Reading the interface between a minibinder and ClpS

The target is the ATP-dependent Clp protease adapter protein ClpS from Nitrospirota. Its binding site runs along a leucine-rich helix bearing several positive charges, through the following loop, and onto the start of another helix.

Target sequence: MATQPSTKLASHLKQRLTLIPRFKVLLHNDDRNSMQHVVGVLRRVFRISRERAEQIMLEAHQKGIALCAVEPLETAELHRDQLVSASLTATIEPE

The starting design is a helical minibinder of 83 residues: NARLIAIHETLTELYELAKKSAAKKLFRKLEKNFKKFLKVFDAVINKGDESKKPELWMLVGKLQDILEEIIKKEEERERRASQ

The two are predicted to dock like this:
């Protein structure tokens, strides 16, 4: 019986998917903005629930930084820019 | 636009590979979004509609998310098959 080596579907899909790199969008803690402002911006930009936005805001407050999303470079750039335009501190970096 | 064209090629290959998945519900979700991606891709690349680029990139991300779900299902399947 032949072995089923490197042609496994999962590994083949993984290999091809790495050709489209993804980027983290990171929210940094700041003291300038109210909780309601931060939560409102996150809900609008990422189209997430209030509960998820609150989790992100609290994580940024507690740990200094929180992950908002993992997405293609151009989407990550757009969302980073939208956060910055709303007076939040945000960065992107490769996943 | 060379980056988007390369991504289109890669996503097309991924779509064809994903047809082999036993995760039929996830594949149907992938297929629906891939068809939408193709329409928006055509509008941006062949018709020059720059206003649709943000939607195009969002669809790329959505397809990646669905593909990650399919990969996870296939990994579970492969693990069980090796027991």
């Amino acid at each position: 019986m032949a072995t089923q080596p490197s042609t496994k579907l999962a590994s083949h899909l993984k290999q091809r998917l790495t050709l489209i790199p993804r980027f983290k969008v990171l929210l940094h803690n700041d003291d300038r903005n109210s909780m309601q402002h931060v939560v409102g911006v996150l809900r609008r930009v990422f189209r997430i629930s209030r509960e998820r936005a609150e989790q992100i805001m609290l994580e940024a407050h507690q740990k200094g930084i929180a992950l908002c999303a993992v997405e293609p470079l151009e989407t990550a750039e757009l969302h980073r820019d939208q956060l910055v335009s709303a007076s939040l501190t945000a960065t992107i970096e490769p996943e | 636009n060379a980056r988007l064209i390369a991504i289109h090629e890669t996503l097309t290959e991924l779509y064809e590979l994903a047809k082999k998945s036993a995760a039929k519900k996830l594949f149907r979700k992938l297929e629906k979004n891939f068809k939408k991606f193709l329409k928006v891709f055509d509008a941006v690349i062949n018709k020059g509609d720059e206003s649709k680029k943000p939607e195009l990139w969002m669809l790329v991300g959505k397809l990646q998310d669905i593909l990650e779900e399919i990969i996870k299902k296939e990994e579970e399947r492969e693990r069980r098959a090796s027991q």

All structures and effects on binding described here come from computational prediction, not from laboratory measurement. Each mutant is made from the running best and compared with it, beginning with the starting design. Substitutions are always in the binder.

Problem: Binder Glu75, in helix 3, forms a salt bridge with target Lys14. Does the Glu75 to Lys mutant hold the target more tightly?

Solution: Seemingly not; its predicted grip stays similar. Lys75 rests against target Ala10, while binder Glu68 takes over the bridge to target Lys14, which may offset the loss.

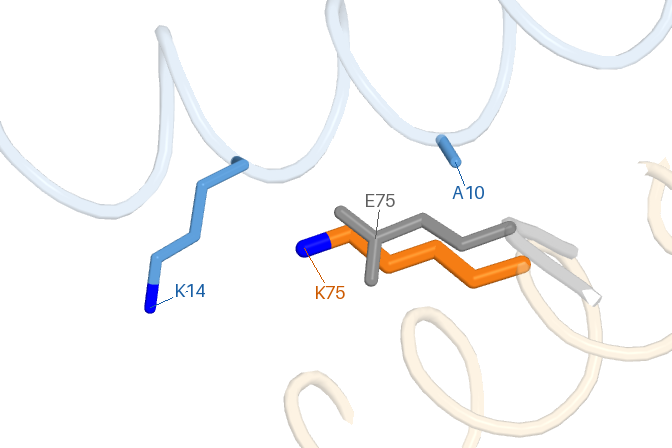
Glu75 to Lys beside target Ala10 and Lys14, with the old side chain gray, the new one orange and target residues blue. Throughout, dashed lines are the polar contacts of just the one model drawn; the text follows the consensus of the predictions, so the two can differ.

Problem: Binder Glu13 and Asp65 form salt bridges with target Arg16 and Arg22, respectively. If we change Glu13 to Asp and Asp65 to Asn, do we lose affinity?

Solution: No, predicted affinity is kept. The shorter Asp13 hardly reaches target Arg16, and Asn65 hydrogen-bonds to target Arg22. Neither bridge appears essential.

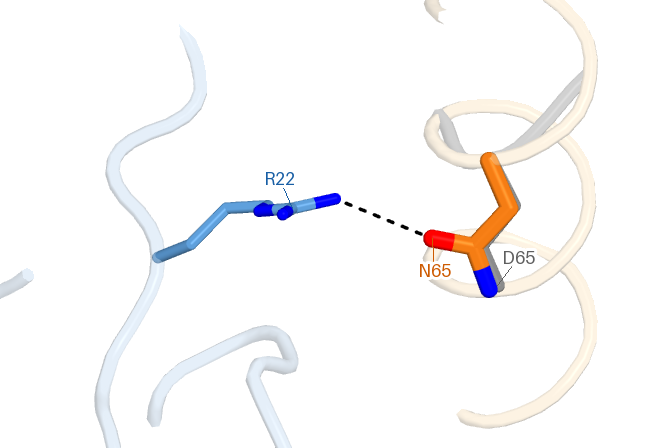
Asp65 to Asn beside target Arg22.

Problem: Suppose binder Glu75, the partner of target Lys14, changes to Leu. Which way would binding move?

Solution: Probably nowhere; the prediction stays flat. Leu75 gives up the salt bridge and touches target Ala10, again suggesting that this position need not be acidic.

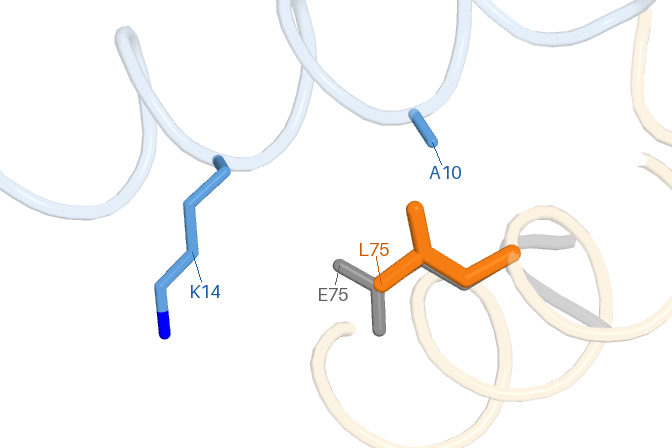
Glu75 to Leu with target Ala10 and Lys14.

Problem: Binder Leu17 touches target His12 and Leu13, while binder Glu68 lies against target Leu17. Does changing Leu17 to Phe and Glu68 to Arg compromise binding?

Solution: No, it is predicted to match the running best. Phe17 keeps only target His12, and binder Lys20 leaves target Leu9. Arg68 contacts target Leu17 and Arg22, where added packing may balance repulsion between the arginines.

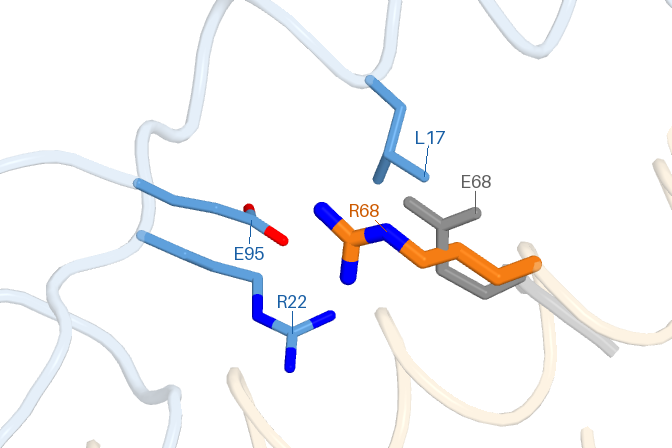
Glu68 to Arg with target Leu17, Arg22 and Glu95.

Problem: In helix 1, binder Ile7 touches target Ile20, and binder Leu14 nestles among target Leu13, Arg16 and Leu17. Does changing Ile7 to Glu and Leu14 to Phe tighten the hold?

Solution: Seemingly not; the modelled grip loosens. Both positions keep their partners, so the contacts do not explain the drop. A charge beside a nonpolar side chain could be costly, as could a bulky ring.

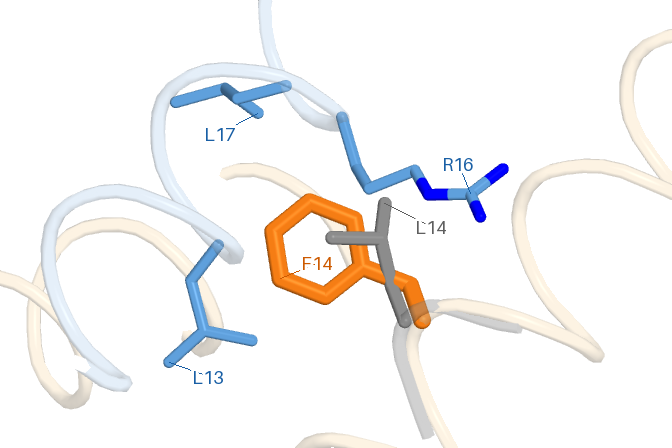
Leu14 to Phe among target Leu13, Arg16 and Leu17.

Problem: In helix 3, binder Glu68 touches target Leu17, and binder Ile71 touches target Leu13 and Lys14. If we change Glu68 to Ile and Ile71 to Leu, do we lose affinity?

Solution: No, we gain predicted affinity, and this mutant becomes the running best. Ile68 lies against target Arg22, and Leu71 against target Ala10 and Lys14. Binder Leu17 and Glu78 pick up target Leu9 and Thr7, respectively, while binder Gln64 loses target Leu17. A nonpolar residue may suit position 68 better, though neither substitution is tested alone.

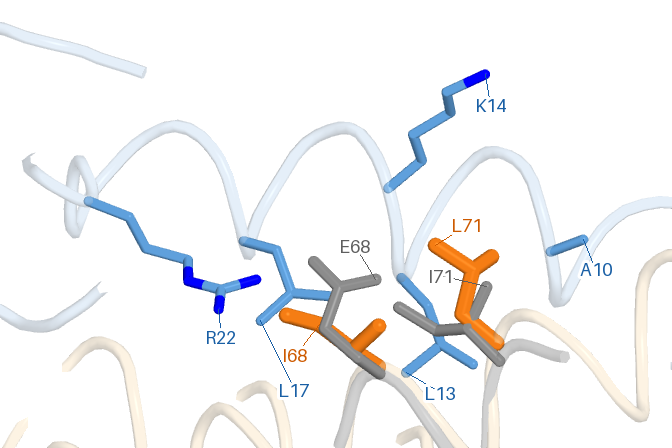
Ile71 to Leu and Glu68 to Ile with target Ala10, Leu13, Lys14, Leu17 and Arg22.

Problem: Binder Leu14 contacts target Leu13, Arg16 and Leu17, and binder Lys20 contacts target Leu9. If the running best acquires Leu14 to Phe and Lys20 to Arg, which way would binding move?

Solution: Downward, by the prediction. Arg20 keeps target Leu9, but Phe14 loses target Leu13. Target Leu17 trades binder Leu67 for Ile68, and binder Glu78 leaves target Thr7. Both mutants carrying Phe14 fare worse, suggesting that the ring fits poorly, although neither isolates it.

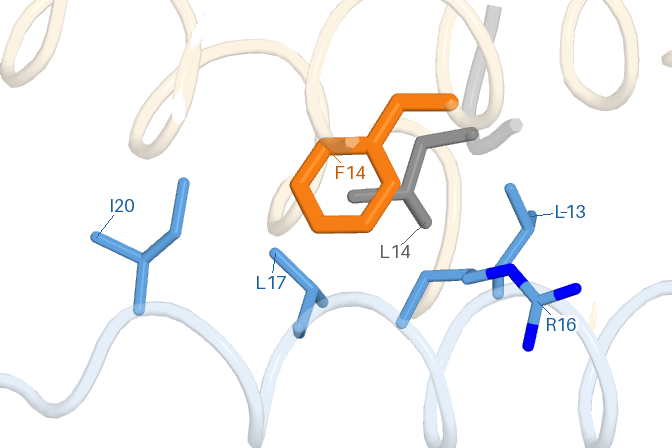
Leu14 to Phe with target Leu13, Arg16, Leu17 and Ile20.

Problem: Binder Arg28 and Val44, in helix 2, make no lasting contact with the target. Does changing Arg28 to Lys and Val44 to Ile compromise binding?

Solution: No, computed binding matches the running best, probably because both conservative replacements also stay off the interface.

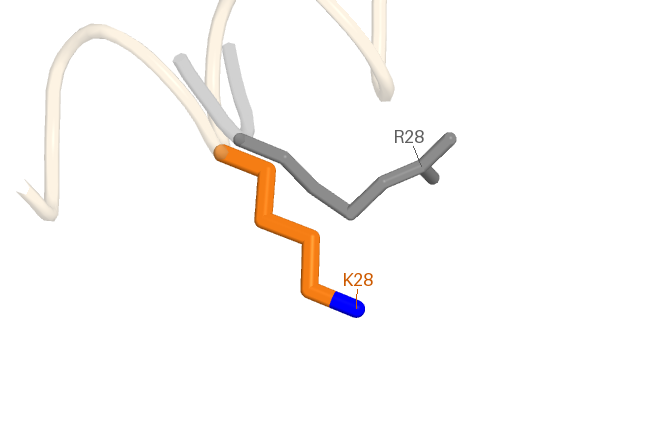
Arg28 to Lys, with no target residue near enough to draw.

Problem: Binder Leu14 touches target Leu13, Arg16 and Leu17, while binder Leu17 touches target Leu9, His12 and Leu13. Does the mutant with Leu14 to Ile and Leu17 to Ala hold on more tightly?

Solution: Seemingly not; its predicted grip is much the same. Ile14 loses target Leu13, Ala17 only grazes the former partners, and binder Lys20 leaves target Leu9. Binder Glu78 shifts from target Thr7 to Lys8. The contacts do not explain why so much lost packing is tolerated.

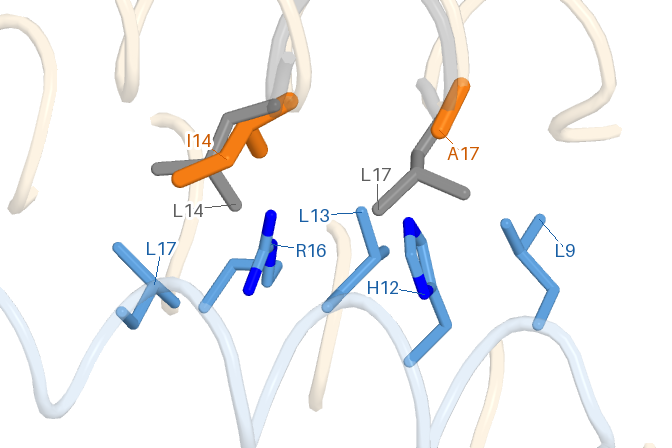
Leu14 to Ile and Leu17 to Ala with target Leu9, His12, Leu13, Arg16 and Leu17.

Problem: Binder Met58, in helix 3, just brushes target Thr75. If we change Met58 to Thr, do we lose affinity?

Solution: No, modelled affinity is kept. Thr58 is equally peripheral, so neither side chain seems to contribute much.

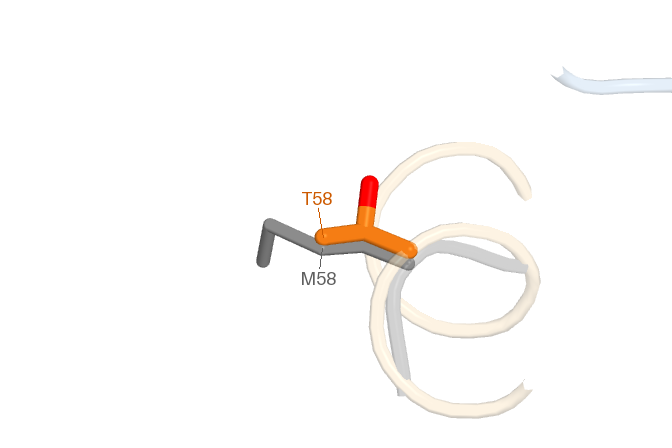
Met58 to Thr, with no target residue close enough to show.

Problem: In the running best, binder Arg3 in helix 1 lies against target Glu74 and forms a salt bridge with it. Which way would Arg3 to Ile move binding?

Solution: Probably nowhere; computed binding stays flat. Ile3 has no stable contact with the target. The lost bridge may be worth little because water competes for charges at an interface's edge.

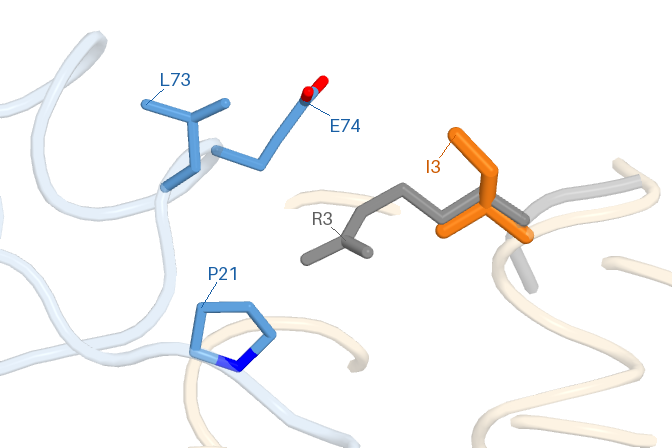
Arg3 to Ile with target Pro21, Leu73 and Glu74.

Problem: Binder Leu14 sits among target Leu13, Arg16 and Leu17. Does Leu14 to Ile alone compromise binding?

Solution: No, it matches the running best in the prediction. Ile14 keeps target Arg16 and Leu17 but loses Leu13, and binder Leu17 leaves target Leu9. An aliphatic side chain of the same size apparently suffices.

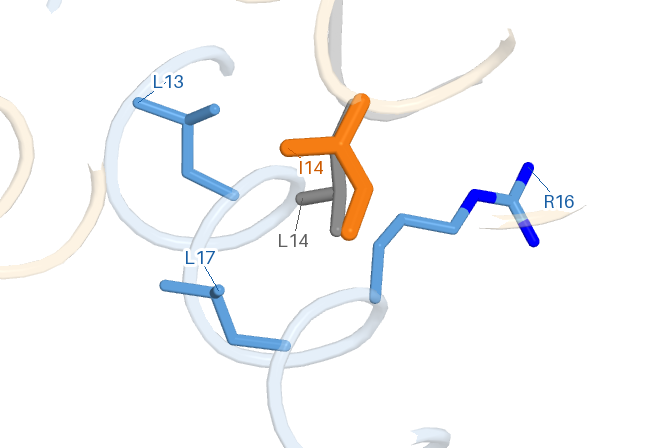
Leu14 to Ile among target Leu13, Arg16 and Leu17.

Problem: In helix 3, binder Leu56 has no lasting target contact, while binder Leu71 touches target Ala10 and Lys14. Does changing Leu56 to Ala and Leu71 to Ile tighten the hold?

Solution: Seemingly yes; predicted binding improves, and this becomes the running best. Ile71, the starting residue, again meets target Leu13 and Lys14, and binder Gln64 and Ile68 both gain target Leu17. Helix 3 may sit better against the target's leucines, though an indirect effect of Ala56 cannot be excluded.

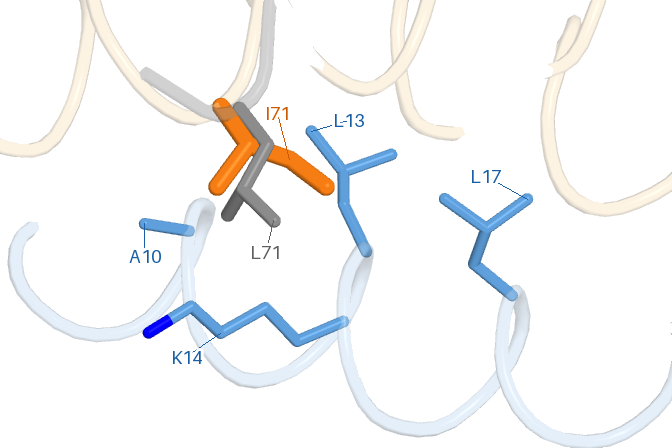
Leu71 to Ile with target Ala10, Leu13, Lys14 and Leu17.

Problem: Binder Trp57, in helix 3, rests on target Pro72 and Glu74 and makes a backbone hydrogen bond to target Thr75. If we change Trp57 to His, do we lose affinity?

Solution: No, computed affinity rises, and His57 joins the running best. It loses target Pro72 but keeps the other contacts and adds a hydrogen bond to target Glu74. Binder Arg3 also reaches target Leu73. The smaller, more polar ring probably makes a better partner for the carboxylate.

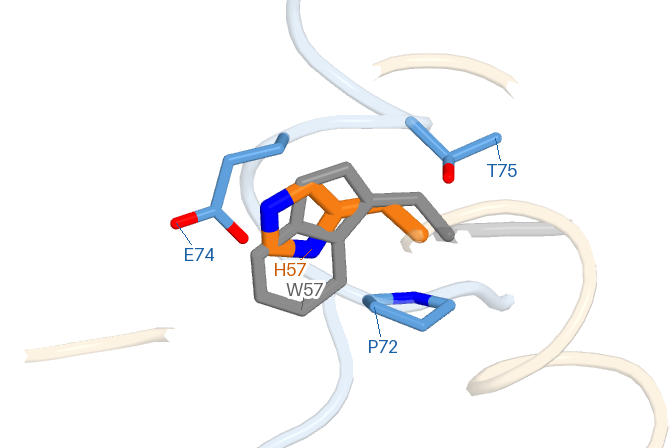
Trp57 to His with target Pro72, Glu74 and Thr75.

Problem: Binder Asp65 forms a salt bridge with target Arg22, and binder Glu74 lies against target Leu9 and Ala10. With Asp65 to Asn and Glu74 to Ile, which way would binding move?

Solution: Probably nowhere; it is predicted to stay level. Asn65 hydrogen-bonds to target Arg22, and Ile74 keeps the same partners, so both seem adequate stand-ins. Binder Glu75 gains target Ala10, while binder Lys20 and Glu78 lose their packing against target Leu9 and Lys8, respectively.

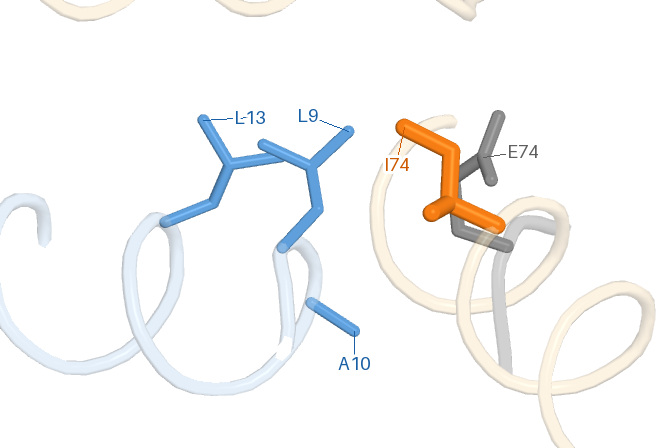
Binder Glu74 to Ile with target Leu9, Ala10 and Leu13.

Problem: In helix 1, binder Leu11 touches target Ile20, and binder Glu13 pairs with target Arg16. Does changing Leu11 to Tyr and Glu13 to Arg compromise binding?

Solution: Yes, predicted binding falls sharply. Tyr11 still touches target Ile20, but Arg13 puts a positive charge against target Arg16. Binder Thr10 loses target Leu19, binder His57 loses its hydrogen bond to target Glu74, and binder Gln64 leaves target Leu17 and bonds to the backbone of target Val70. Repulsion, tyrosine's bulk or both may shift the whole interface.

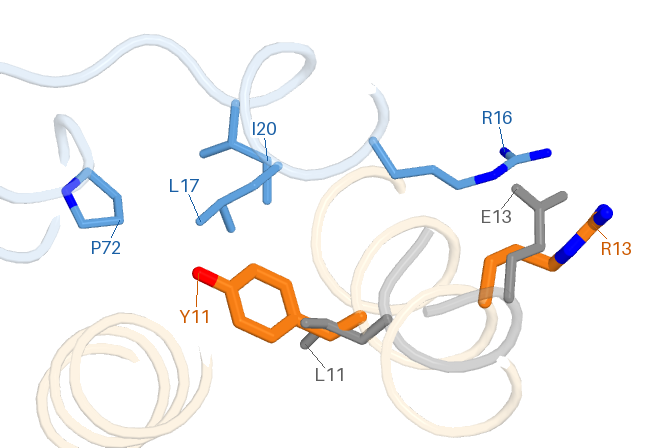
Leu11 to Tyr and Glu13 to Arg with target Arg16, Leu17, Ile20 and Pro72.

Problem: Binder Thr10 contacts target Leu19 and Ile20, while binder Pro54 scarcely reaches target Leu78. Does the mutant with Thr10 to Val and Pro54 to Tyr hold on more tightly?

Solution: Seemingly not; its modelled grip stays similar. Val10, shaped like threonine, keeps the same partners. Tyr54 meets target Glu74 and Leu78, and binder Met58 meets target Thr75 and His79. Why the added contact brings no gain is unclear.

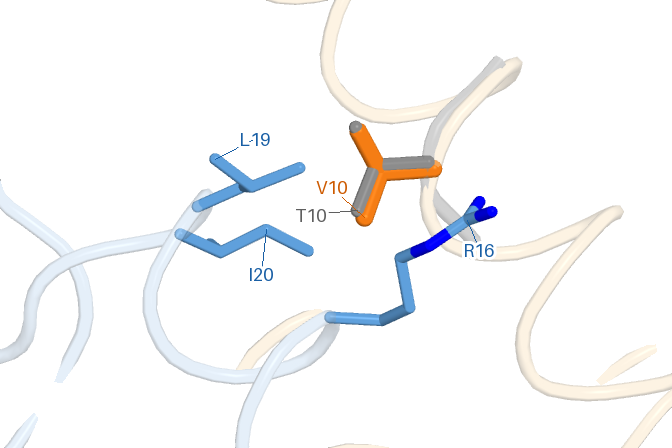
Thr10 to Val with target Arg16, Leu19 and Ile20.

Problem: Binder Glu13 forms a salt bridge with target Arg16. If we change Glu13 to Ala, do we lose affinity?

Solution: No, predicted affinity is kept. Ala13 still touches target Arg16. With Asp also tolerated here, the bridge looks dispensable, and its loss alone is unlikely to explain the drop in the mutant carrying Arg13.

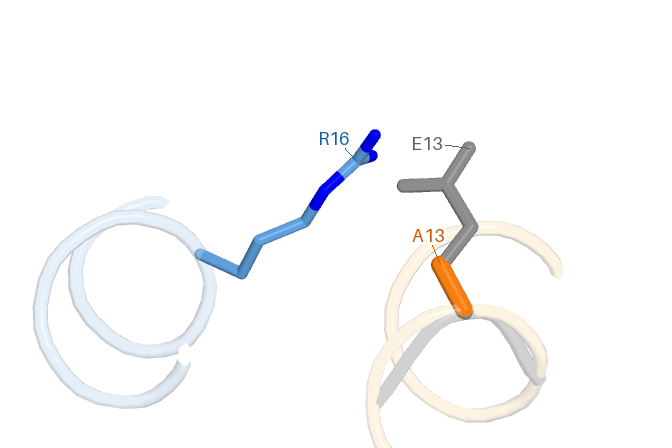
Glu13 to Ala beside target Arg16.

The best design overall carries Leu56 to Ala, Trp57 to His and Glu68 to Ile. It is predicted to bind far better than the start, and its interface is modelled with confidence.

Final sequence: NARLIAIHETLTELYELAKKSAAKKLFRKLEKNFKKFLKVFDAVINKGDESKKPEAHMLVGKLQDILIEIIKKEEERERRASQ

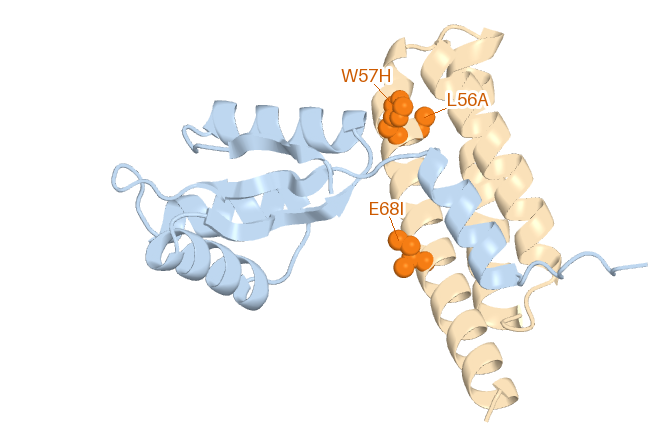
The final complex, with the target pale blue, the binder pale orange and side chains that differ from the start as orange spheres.

The predictions favor a largely aliphatic face on binder helices 1 and 3, with Ile7, Leu11, Leu14, Leu67, Ile68 and Ile71 covering target Leu13, Leu17 and Ile20. Position 14 accepts Leu or Ile, while the support for Ile at 68 and 71, and for Ala at 56, comes from paired substitutions. Among polar residues, binder His57, hydrogen-bonded to target Glu74, gives the only predicted gain traced to a single substitution. Binder Gln64 bonds to the backbone of target Ile20 but is never varied.

The salt bridges from binder positions 3, 13, 65 and 75 each appear replaceable, and binder positions 10, 17, 54, 58 and 74 tolerate the alternatives tried. The predictions disfavor Phe14, whether with Glu7 or Arg20, and above all Tyr11 with Arg13. By inference, they favor keeping large rings out of positions 11 and 14, charge out of position 7, and positive charge away from target Arg16.